User: The target is the bacterial N,N'-diacetylbacillosaminyl-diphospho-undecaprenol alpha-1,3-N-acetylgalactosaminyltransferase.

Target sequence: MKVLIVANDSDGLIKFRGLLLKNFIQSSYEVACIIPLNDKCNRSRAENELKNVGCKLFFVRMDQRGMNPNNDIKLFLNYKKIIKSWMPQLVLTYTIKPNIYAGLACRFLKVPYVENITGLGTAFQNDGILKKMVIFMYKQALVKTKLVFFENIENRDVMVNLGIISKEKSHVLAGAGVDLEYFSYLDYPDEEKKTRFLFIGRVMKEKGINELFFALENLNSNGIKCTLDILGRYEENYSKKLKKYEDEGWLKYYGVQEDVRPYIKRCHCFVLPSWHEGMANTNLENASCGRPIITSRIHGCLEAVIEGKTGYLCESKNVESLIKAMQRFIELPYEEKKKMGIEGRKYMEIEFDKKKVVAETLNVIKSRI

Starting minibinder: SEEEQAAEDDRVFAEPPPADTPPEGKLRFTRRMQRRVRRMLREGGLTPEEAEYFLTVLAEKAAYYRAQ

Backbone model:
Amino acid sequence: MKVLIVANDSDGLIKFRGLLLKNFIQSSYEVACIIPLNDKCNRSRAENELKNVGCKLFFVRMDQRGMNPNNDIKLFLNYKKIIKSWMPQLVLTYTIKPNIYAGLACRFLKVPYVENITGLGTAFQNDGILKKMVIFMYKQALVKTKLVFFENIENRDVMVNLGIISKEKSHVLAGAGVDLEYFSYLDYPDEEKKTRFLFIGRVMKEKGINELFFALENLNSNGIKCTLDILGRYEENYSKKLKKYEDEGWLKYYGVQEDVRPYIKRCHCFVLPSWHEGMANTNLENASCGRPIITSRIHGCLEAVIEGKTGYLCESKNVESLIKAMQRFIELPYEEKKKMGIEGRKYMEIEFDKKKVVAETLNVIKSRI
Amino acid sequence: SEEEQAAEDDRVFAEPPPADTPPEGKLRFTRRMQRRVRRMLREGGLTPEEAEYFLTVLAEKAAYYRAQ
Repeated sequence: MKVLIVANDSDGLIKFRGLLLKNFIQSSYEVACIIPLNDKCNRSRAENELKNVGCKLFFVRMDQRGMNPNNDIKLFLNYKKIIKSWMPQLVLTYTIKPNIYAGLACRFLKVPYVENITGLGTAFQNDGILKKMVIFMYKQALVKTKLVFFENIENRDVMVNLGIISKEKSHVLAGAGVDLEYFSYLDYPDEEKKTRFLFIGRVMKEKGINELFFALENLNSNGIKCTLDILGRYEENYSKKLKKYEDEGWLKYYGVQEDVRPYIKRCHCFVLPSWHEGMANTNLENASCGRPIITSRIHGCLEAVIEGKTGYLCESKNVESLIKAMQRFIELPYEEKKKMGIEGRKYMEIEFDKKKVVAETLNVIKSRI
Repeated sequence: SEEEQAAEDDRVFAEPPPADTPPEGKLRFTRRMQRRVRRMLREGGLTPEEAEYFLTVLAEKAAYYRAQ
């Protein structure tokens, strides 16, 4: 039996879905993946890992940013060609472009498919013609879908209320889950005069990074000693701010890191004040490693926190709320900070174990196919 | 000529313009893609349902670029 996985990124595919792929292969499925073509003549580590798991690889050229339907007819035709020639019995799609264009190809080829809406994307953040276009495109892609997975209840409800998918065809998962063995508990750092915060993510306004910069600057200017470590790519407009804040002595930018665990180990608290998320995996990863979490009171973030017990919630787009949450954490006794991290790890073990999420995914697919 | 236009539409489909192309260029590209979709429908490269889908999306995109 042939299963085809369609994704927009090989690194994310192996990182978040590697266990799912292994379970399909262990169940005697022949598994293939469609991933974006690497323009360099080198194979990525993720591509090699996918092959080592036992997956066949197909490649398409894809604009990974923006919704430009003028370029995407070719993407649709390439998906259709691969699906028609390889003849999968089931197709799983991940993220907006695979969901729309591979979903559409499956609909027209009458191939069973399951879509994974891991986030709504920037198109849904503003009313306008782009949002209306994406709603239409999703409606058409989902006409014959067997099932749609969501990573939080709010995103599921948005799509149902827009008439894009029926509630009966939907299922909400605890994200991709967190690998409790890889993100094992890390001993809490020693007590220090200054509190070390960590942010992992793309440095862009929608992650609440401007609110976070203001909060750090404000706290330090008022004599409340704290620092911020940042991992991830930045949008070009942030290069000067990052340099400025490093020169001021409270920020350290480390760029993209292959292994984030050394940085998680050194921090006292992880902070992610995002405006929107599907399920913020970095909240789960840091909590799994035993770090208290400060994050936004929005779906996609709030699920990772039992407020007051494993971390604090701040209001989205609200710098004063973020300052209050950060200061409240700083003022906790050291043993209470450490306990908060321990409780967060326990919470991840109960609700976000990747092994349980993968088992749930497979069981729901089996019951619906 | 129609033959020259068809050849240009095929070239643009094979190698679409950069993402930072100004709105006027994006509008011209969009109109070329509409012509290509109609030709693909006539020649059997797309089903009527597929062509209807893409022509609807391209029409909305053309309106968007025209307004910019």

Reply: All structures and binding outcomes here are a model's predictions, not experimental measurements.

User: The first step makes the swaps A14W and F29H in the binder. What happens?

Reply: The modelled interaction gets weaker, so the starting design remains the template. Binder A14 has a backbone hydrogen bond to target K74, and F29 rests against target N70. The variant sits differently, with W14 against target H171 and H29 lacking a steady partner. Either swap could be responsible.

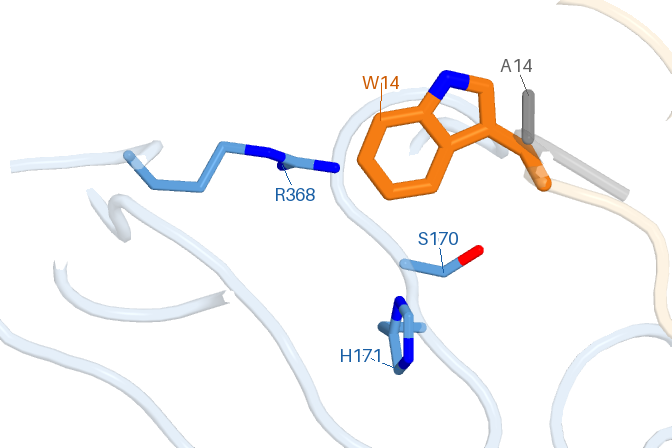
A14W near target S170, H171 and R368, with the old binder overlaid on the new pose, the old side chain gray, the new one orange and target residues blue. Dashes in these pictures mark polar contacts in a single prediction; the text follows the consensus of the predictions, so the two can differ.

User: What about A14V with Y65R?

Reply: This pair is computed to be unfavorable and is dropped. The binder shifts, and the backbone hydrogen bond at position 14 moves from target K74 to N70. Position 65 has no steady contact before or after, though that does not clear it of blame.

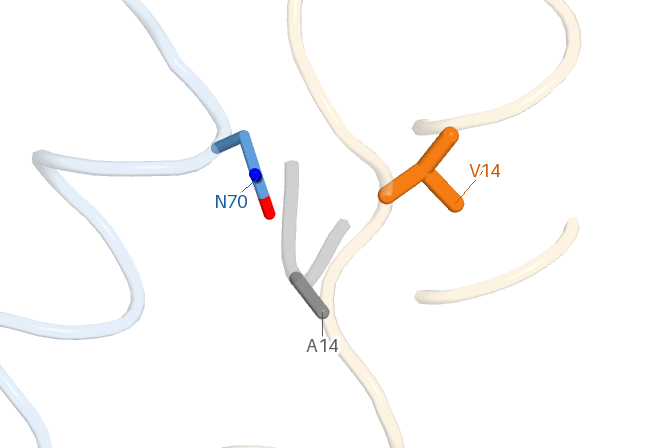
A14V beside target N70, with the old binder overlaid on the new pose.

User: And F13Y with M40V?

Reply: The variant is less likely to bind, by the model, so the template stays. Binder F13 lies against target K74, while M40 grazes target L77. After the swaps, the binder cannot be placed reliably, so contacts cannot explain the loss.

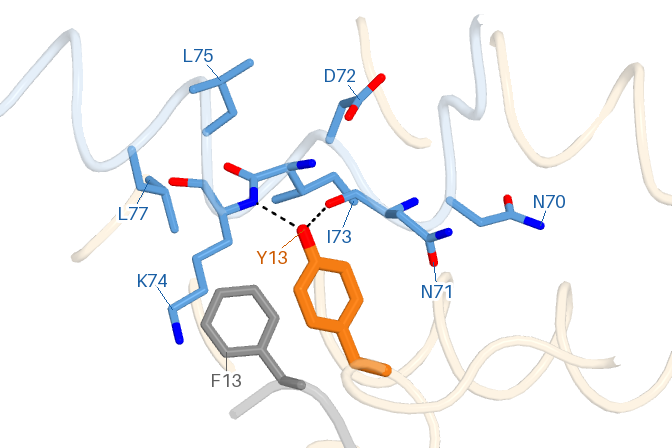
F13Y among target residues including N70, I73 and K74.

User: How do L46R and E49D fare?

Reply: They are predicted to be severely damaging and are discarded. Binder L46, in a loop, brushes target F76 and L77, and E49, in helix 3, leans on target F108. The variant's placement is uncertain. Adding charge beside hydrophobic residues could hurt, as could shortening the side chain at 49.

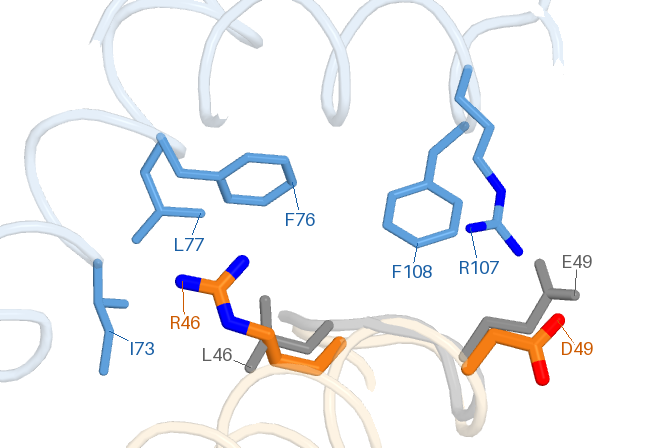
L46R and E49D overlaid on the earlier pose, near target F76, L77 and F108.

User: What does Y53F do?

Reply: The modelled interaction gets much stronger, and this becomes the template. In helix 3, binder Y53 meets target L104, F136, M137 and Q140. Phenylalanine keeps these and adds target Y101. Binder F54 also reaches that residue, and E60 gains a salt bridge to target K132. The swap removes only a hydroxyl, which is probably costly to bury in this largely hydrophobic pocket.

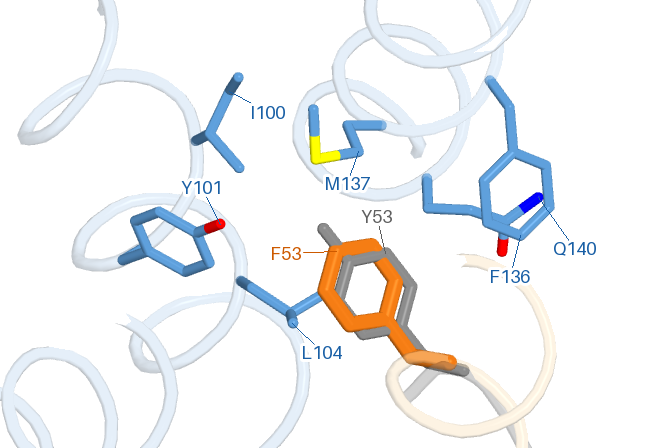
Y53F with target I100, Y101, L104, F136, M137 and Q140.

User: Suppose the next step combines E50W and V57M?

Reply: By the model, that design is far less likely to bind, and neither swap is kept. Binder E50 lies against target F76 and F108 and pairs with K80's positive charge, while V57 nestles against target M133, F136 and M137. No dependable pose emerges for the variant. Lost charge pairing and crowding are both plausible causes.

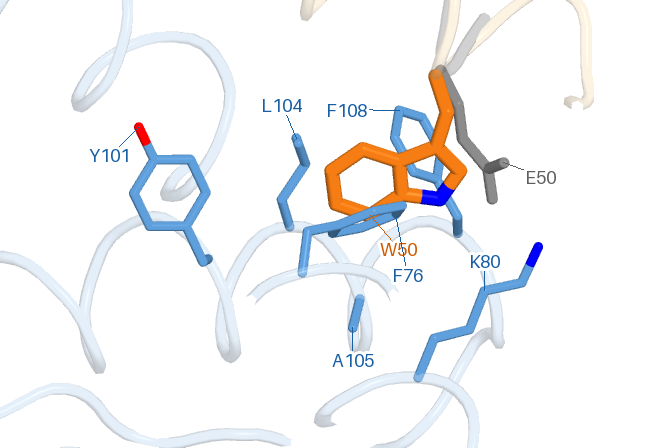
E50W overlaid on the earlier pose, near target F76, K80 and F108.

User: How about F29Y?

Reply: It is predicted to be tolerated, with no clear gain, so F29 stays. This helix 2 residue only skims target N68 and P69. Tyrosine's hydroxyl allows a hydrogen bond to target N68, but binder E60 loses its salt bridge to target K132, perhaps offsetting it.

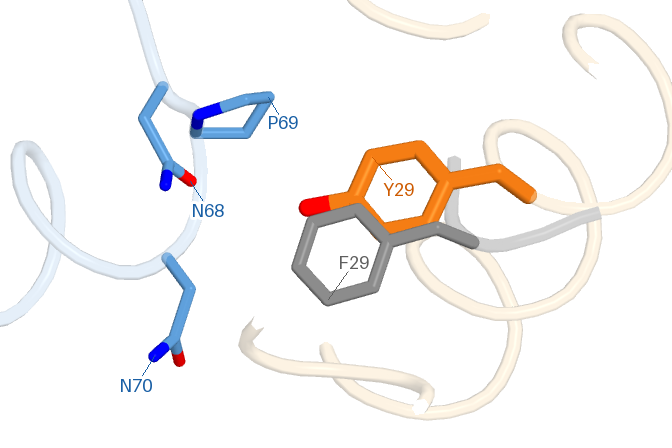
F29Y beside target N68, P69 and N70.

User: What comes of F53W?

Reply: The swap is computed to be highly unfavorable, and the template keeps F53. Tryptophan retains the pocket contacts and adds target I100. Other contacts appear too, including binder V57 with target P69, although the E60 salt bridge disappears. The contacts alone do not explain so large a loss, but the bigger ring may strain the fit.

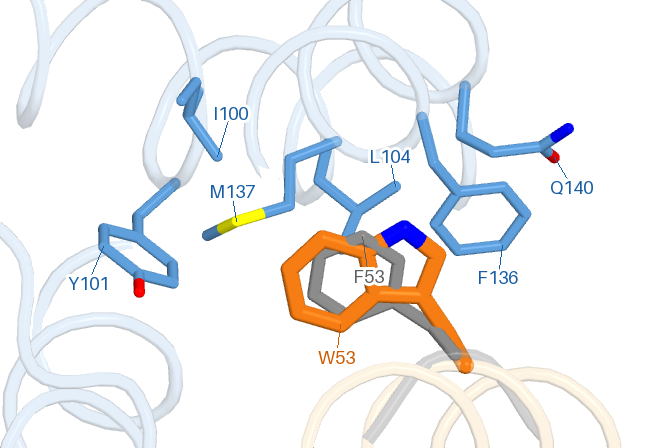
F53W amid target I100, Y101, L104, F136, M137 and Q140.

User: And R36K together with E60Y?

Reply: The pair is predicted to be advantageous, and both enter the template. Binder position 60 trades its salt bridge for an aromatic ring lying across target I129, K132, M133 and F136. Binder F13 and A14 also gain backbone hydrogen bonds to target K74. Position 36, in helix 2, has no steady contact either way. Covering that mostly nonpolar patch may be what helps, but neither swap is tested alone.

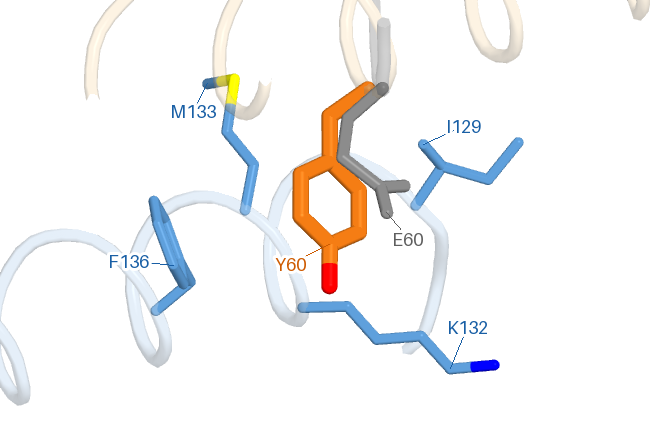
E60Y with target I129, K132, M133 and F136.

User: What is the effect of F53R?

Reply: The modelled interaction gets far weaker, so the swap is rejected. Binder F53 sits among target L104, F136, M137 and Q140, whereas the arginine variant has no reliable placement. A pocket that seems to disfavor a hydroxyl probably suits a charge poorly too.

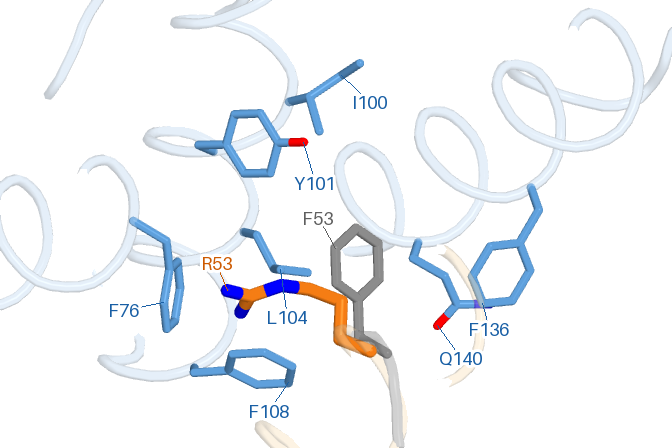
F53R overlaid on the earlier pose, near target Y101, L104, F136 and Q140.

User: Where does Y60W lead?

Reply: It is computed to be roughly neutral, and Y60 remains. Tryptophan still covers target I129, K132 and M133 but loses F136, and binder A63 loses touch with target I129. Either ring seems to serve, with no reward for extra bulk.

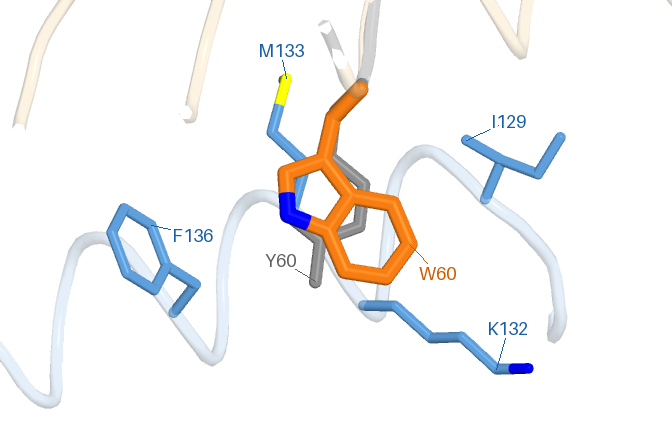
Y60W beside target I129, K132, M133 and F136.

User: What about Y64R plus Y65Q?

Reply: The design is about as likely to bind, by the model, so the template is unchanged. Binder R64 touches target I129 and L130 as tyrosine does, presumably through its hydrocarbon stem. Q65 gives up a glancing contact with target M67. Elsewhere, binder F13 loses its hold on target I73 and K74, while K36 and M40 gain contacts with target N70 and I73, respectively.

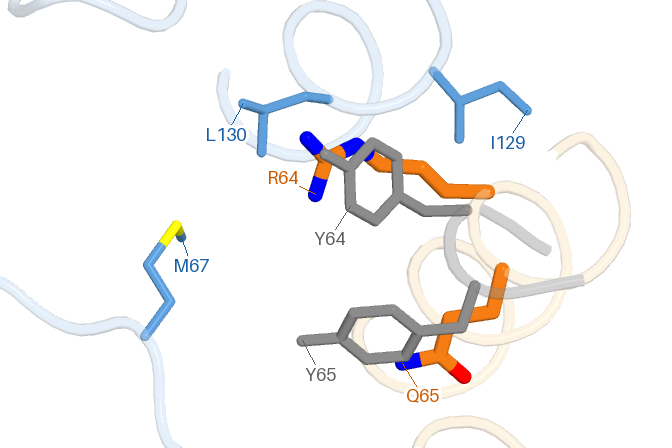
Y64R and Y65Q near target M67, I129 and L130.

User: How does F13L turn out?

Reply: This step is computed to be favorable, and L13 joins the template. In helix 1, binder F13 rests on target N70, I73 and K74, with backbone hydrogen bonds to N70 and K74. Leucine instead has backbone bonds to target N68 and N70. Binder K36 now bonds to target N70 and M40 meets target I73, while binder A14, P16 and F29 give up contacts. The smaller side chain may let the binder settle better.

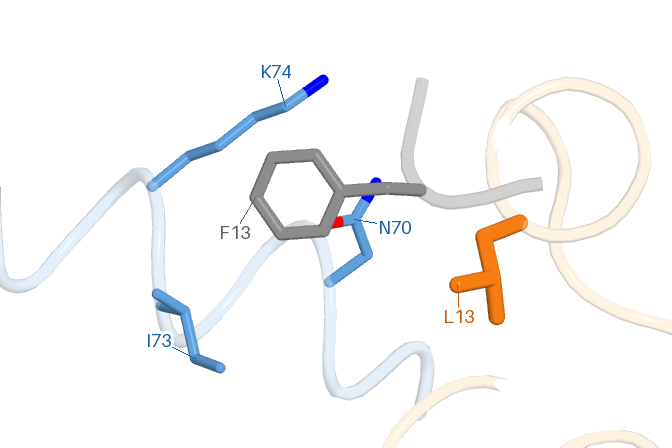
F13L with target N70, I73 and K74.

User: And Y64K?

Reply: The modelled interaction hardly changes, so Y64 is retained. Lysine keeps target I129 but loses L130, and binder E50 gains packing against target K80. As with arginine, a long side chain seems able to stand in for the ring.

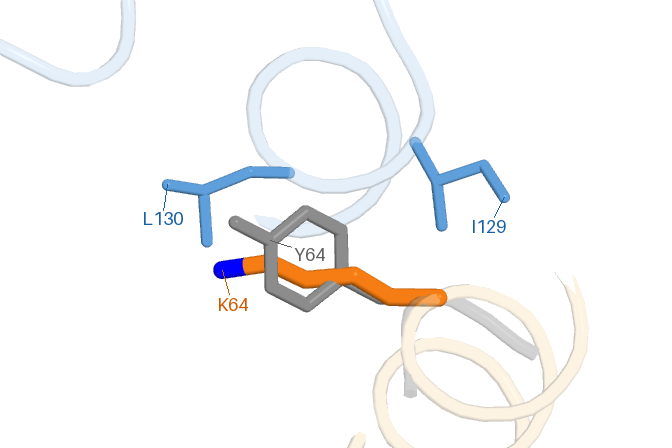
Y64K beside target I129 and L130.

User: What does E50W do alone?

Reply: It is predicted to be very damaging and is not adopted. Tryptophan lies against target F76, K80 and F108 but cannot form glutamate's salt bridge with K80. That charge pair probably matters, though bulk may contribute. This swap could also account for the earlier loss alongside V57M, leaving methionine's own effect unknown.

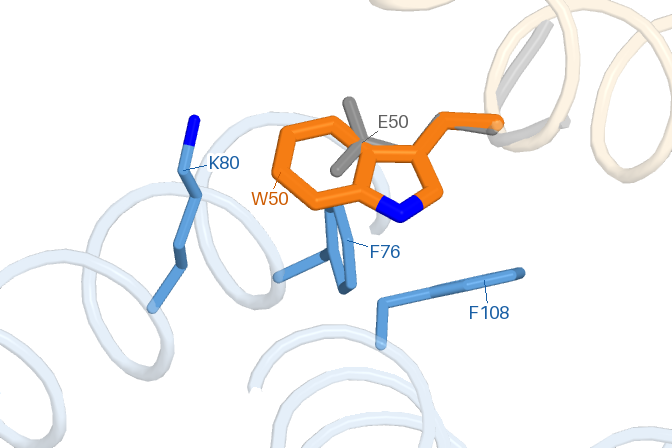
E50W with target F76, K80 and F108.

User: Which design comes out best?

Reply: The one carrying F13L, R36K, Y53F and E60Y, which by the model is far more likely to bind than the start and has a confidently predicted interface.

Final sequence: SEEEQAAEDDRVLAEPPPADTPPEGKLRFTRRMQRKVRRMLREGGLTPEEAEFFLTVLAYKAAYYRAQ

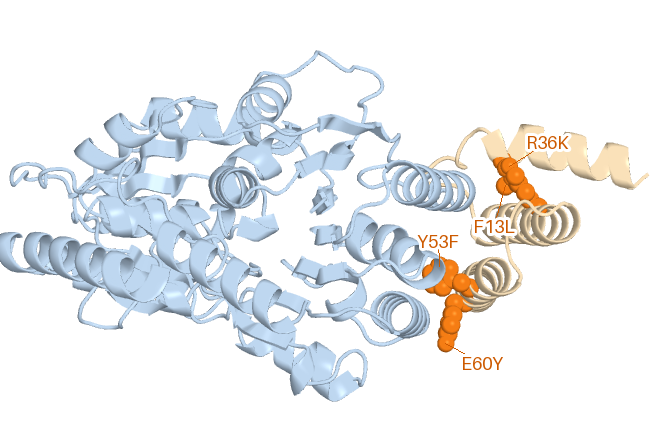
The final complex, with the target pale blue, the binder pale orange and side chains differing from the start as orange spheres.

User: What does this target want from a binder?

Reply: The predictions favor a helix 3 that lays nonpolar side chains over the target's hydrophobic surface. Binder position 53 prefers phenylalanine to anything more polar or bulkier tried there. F54 and V57 extend that face, though neither is varied alone. Position 50 favors glutamate opposite target K80, and an aromatic ring at 60 appears to suit the patch around target I129 and M133. Leucine is preferred to phenylalanine at 13, while 29 accepts phenylalanine or tyrosine, and 64 accepts tyrosine, arginine or lysine.

The predictions argue most against tyrosine, tryptophan or arginine at 53, tryptophan at 50, and L46R combined with E49D.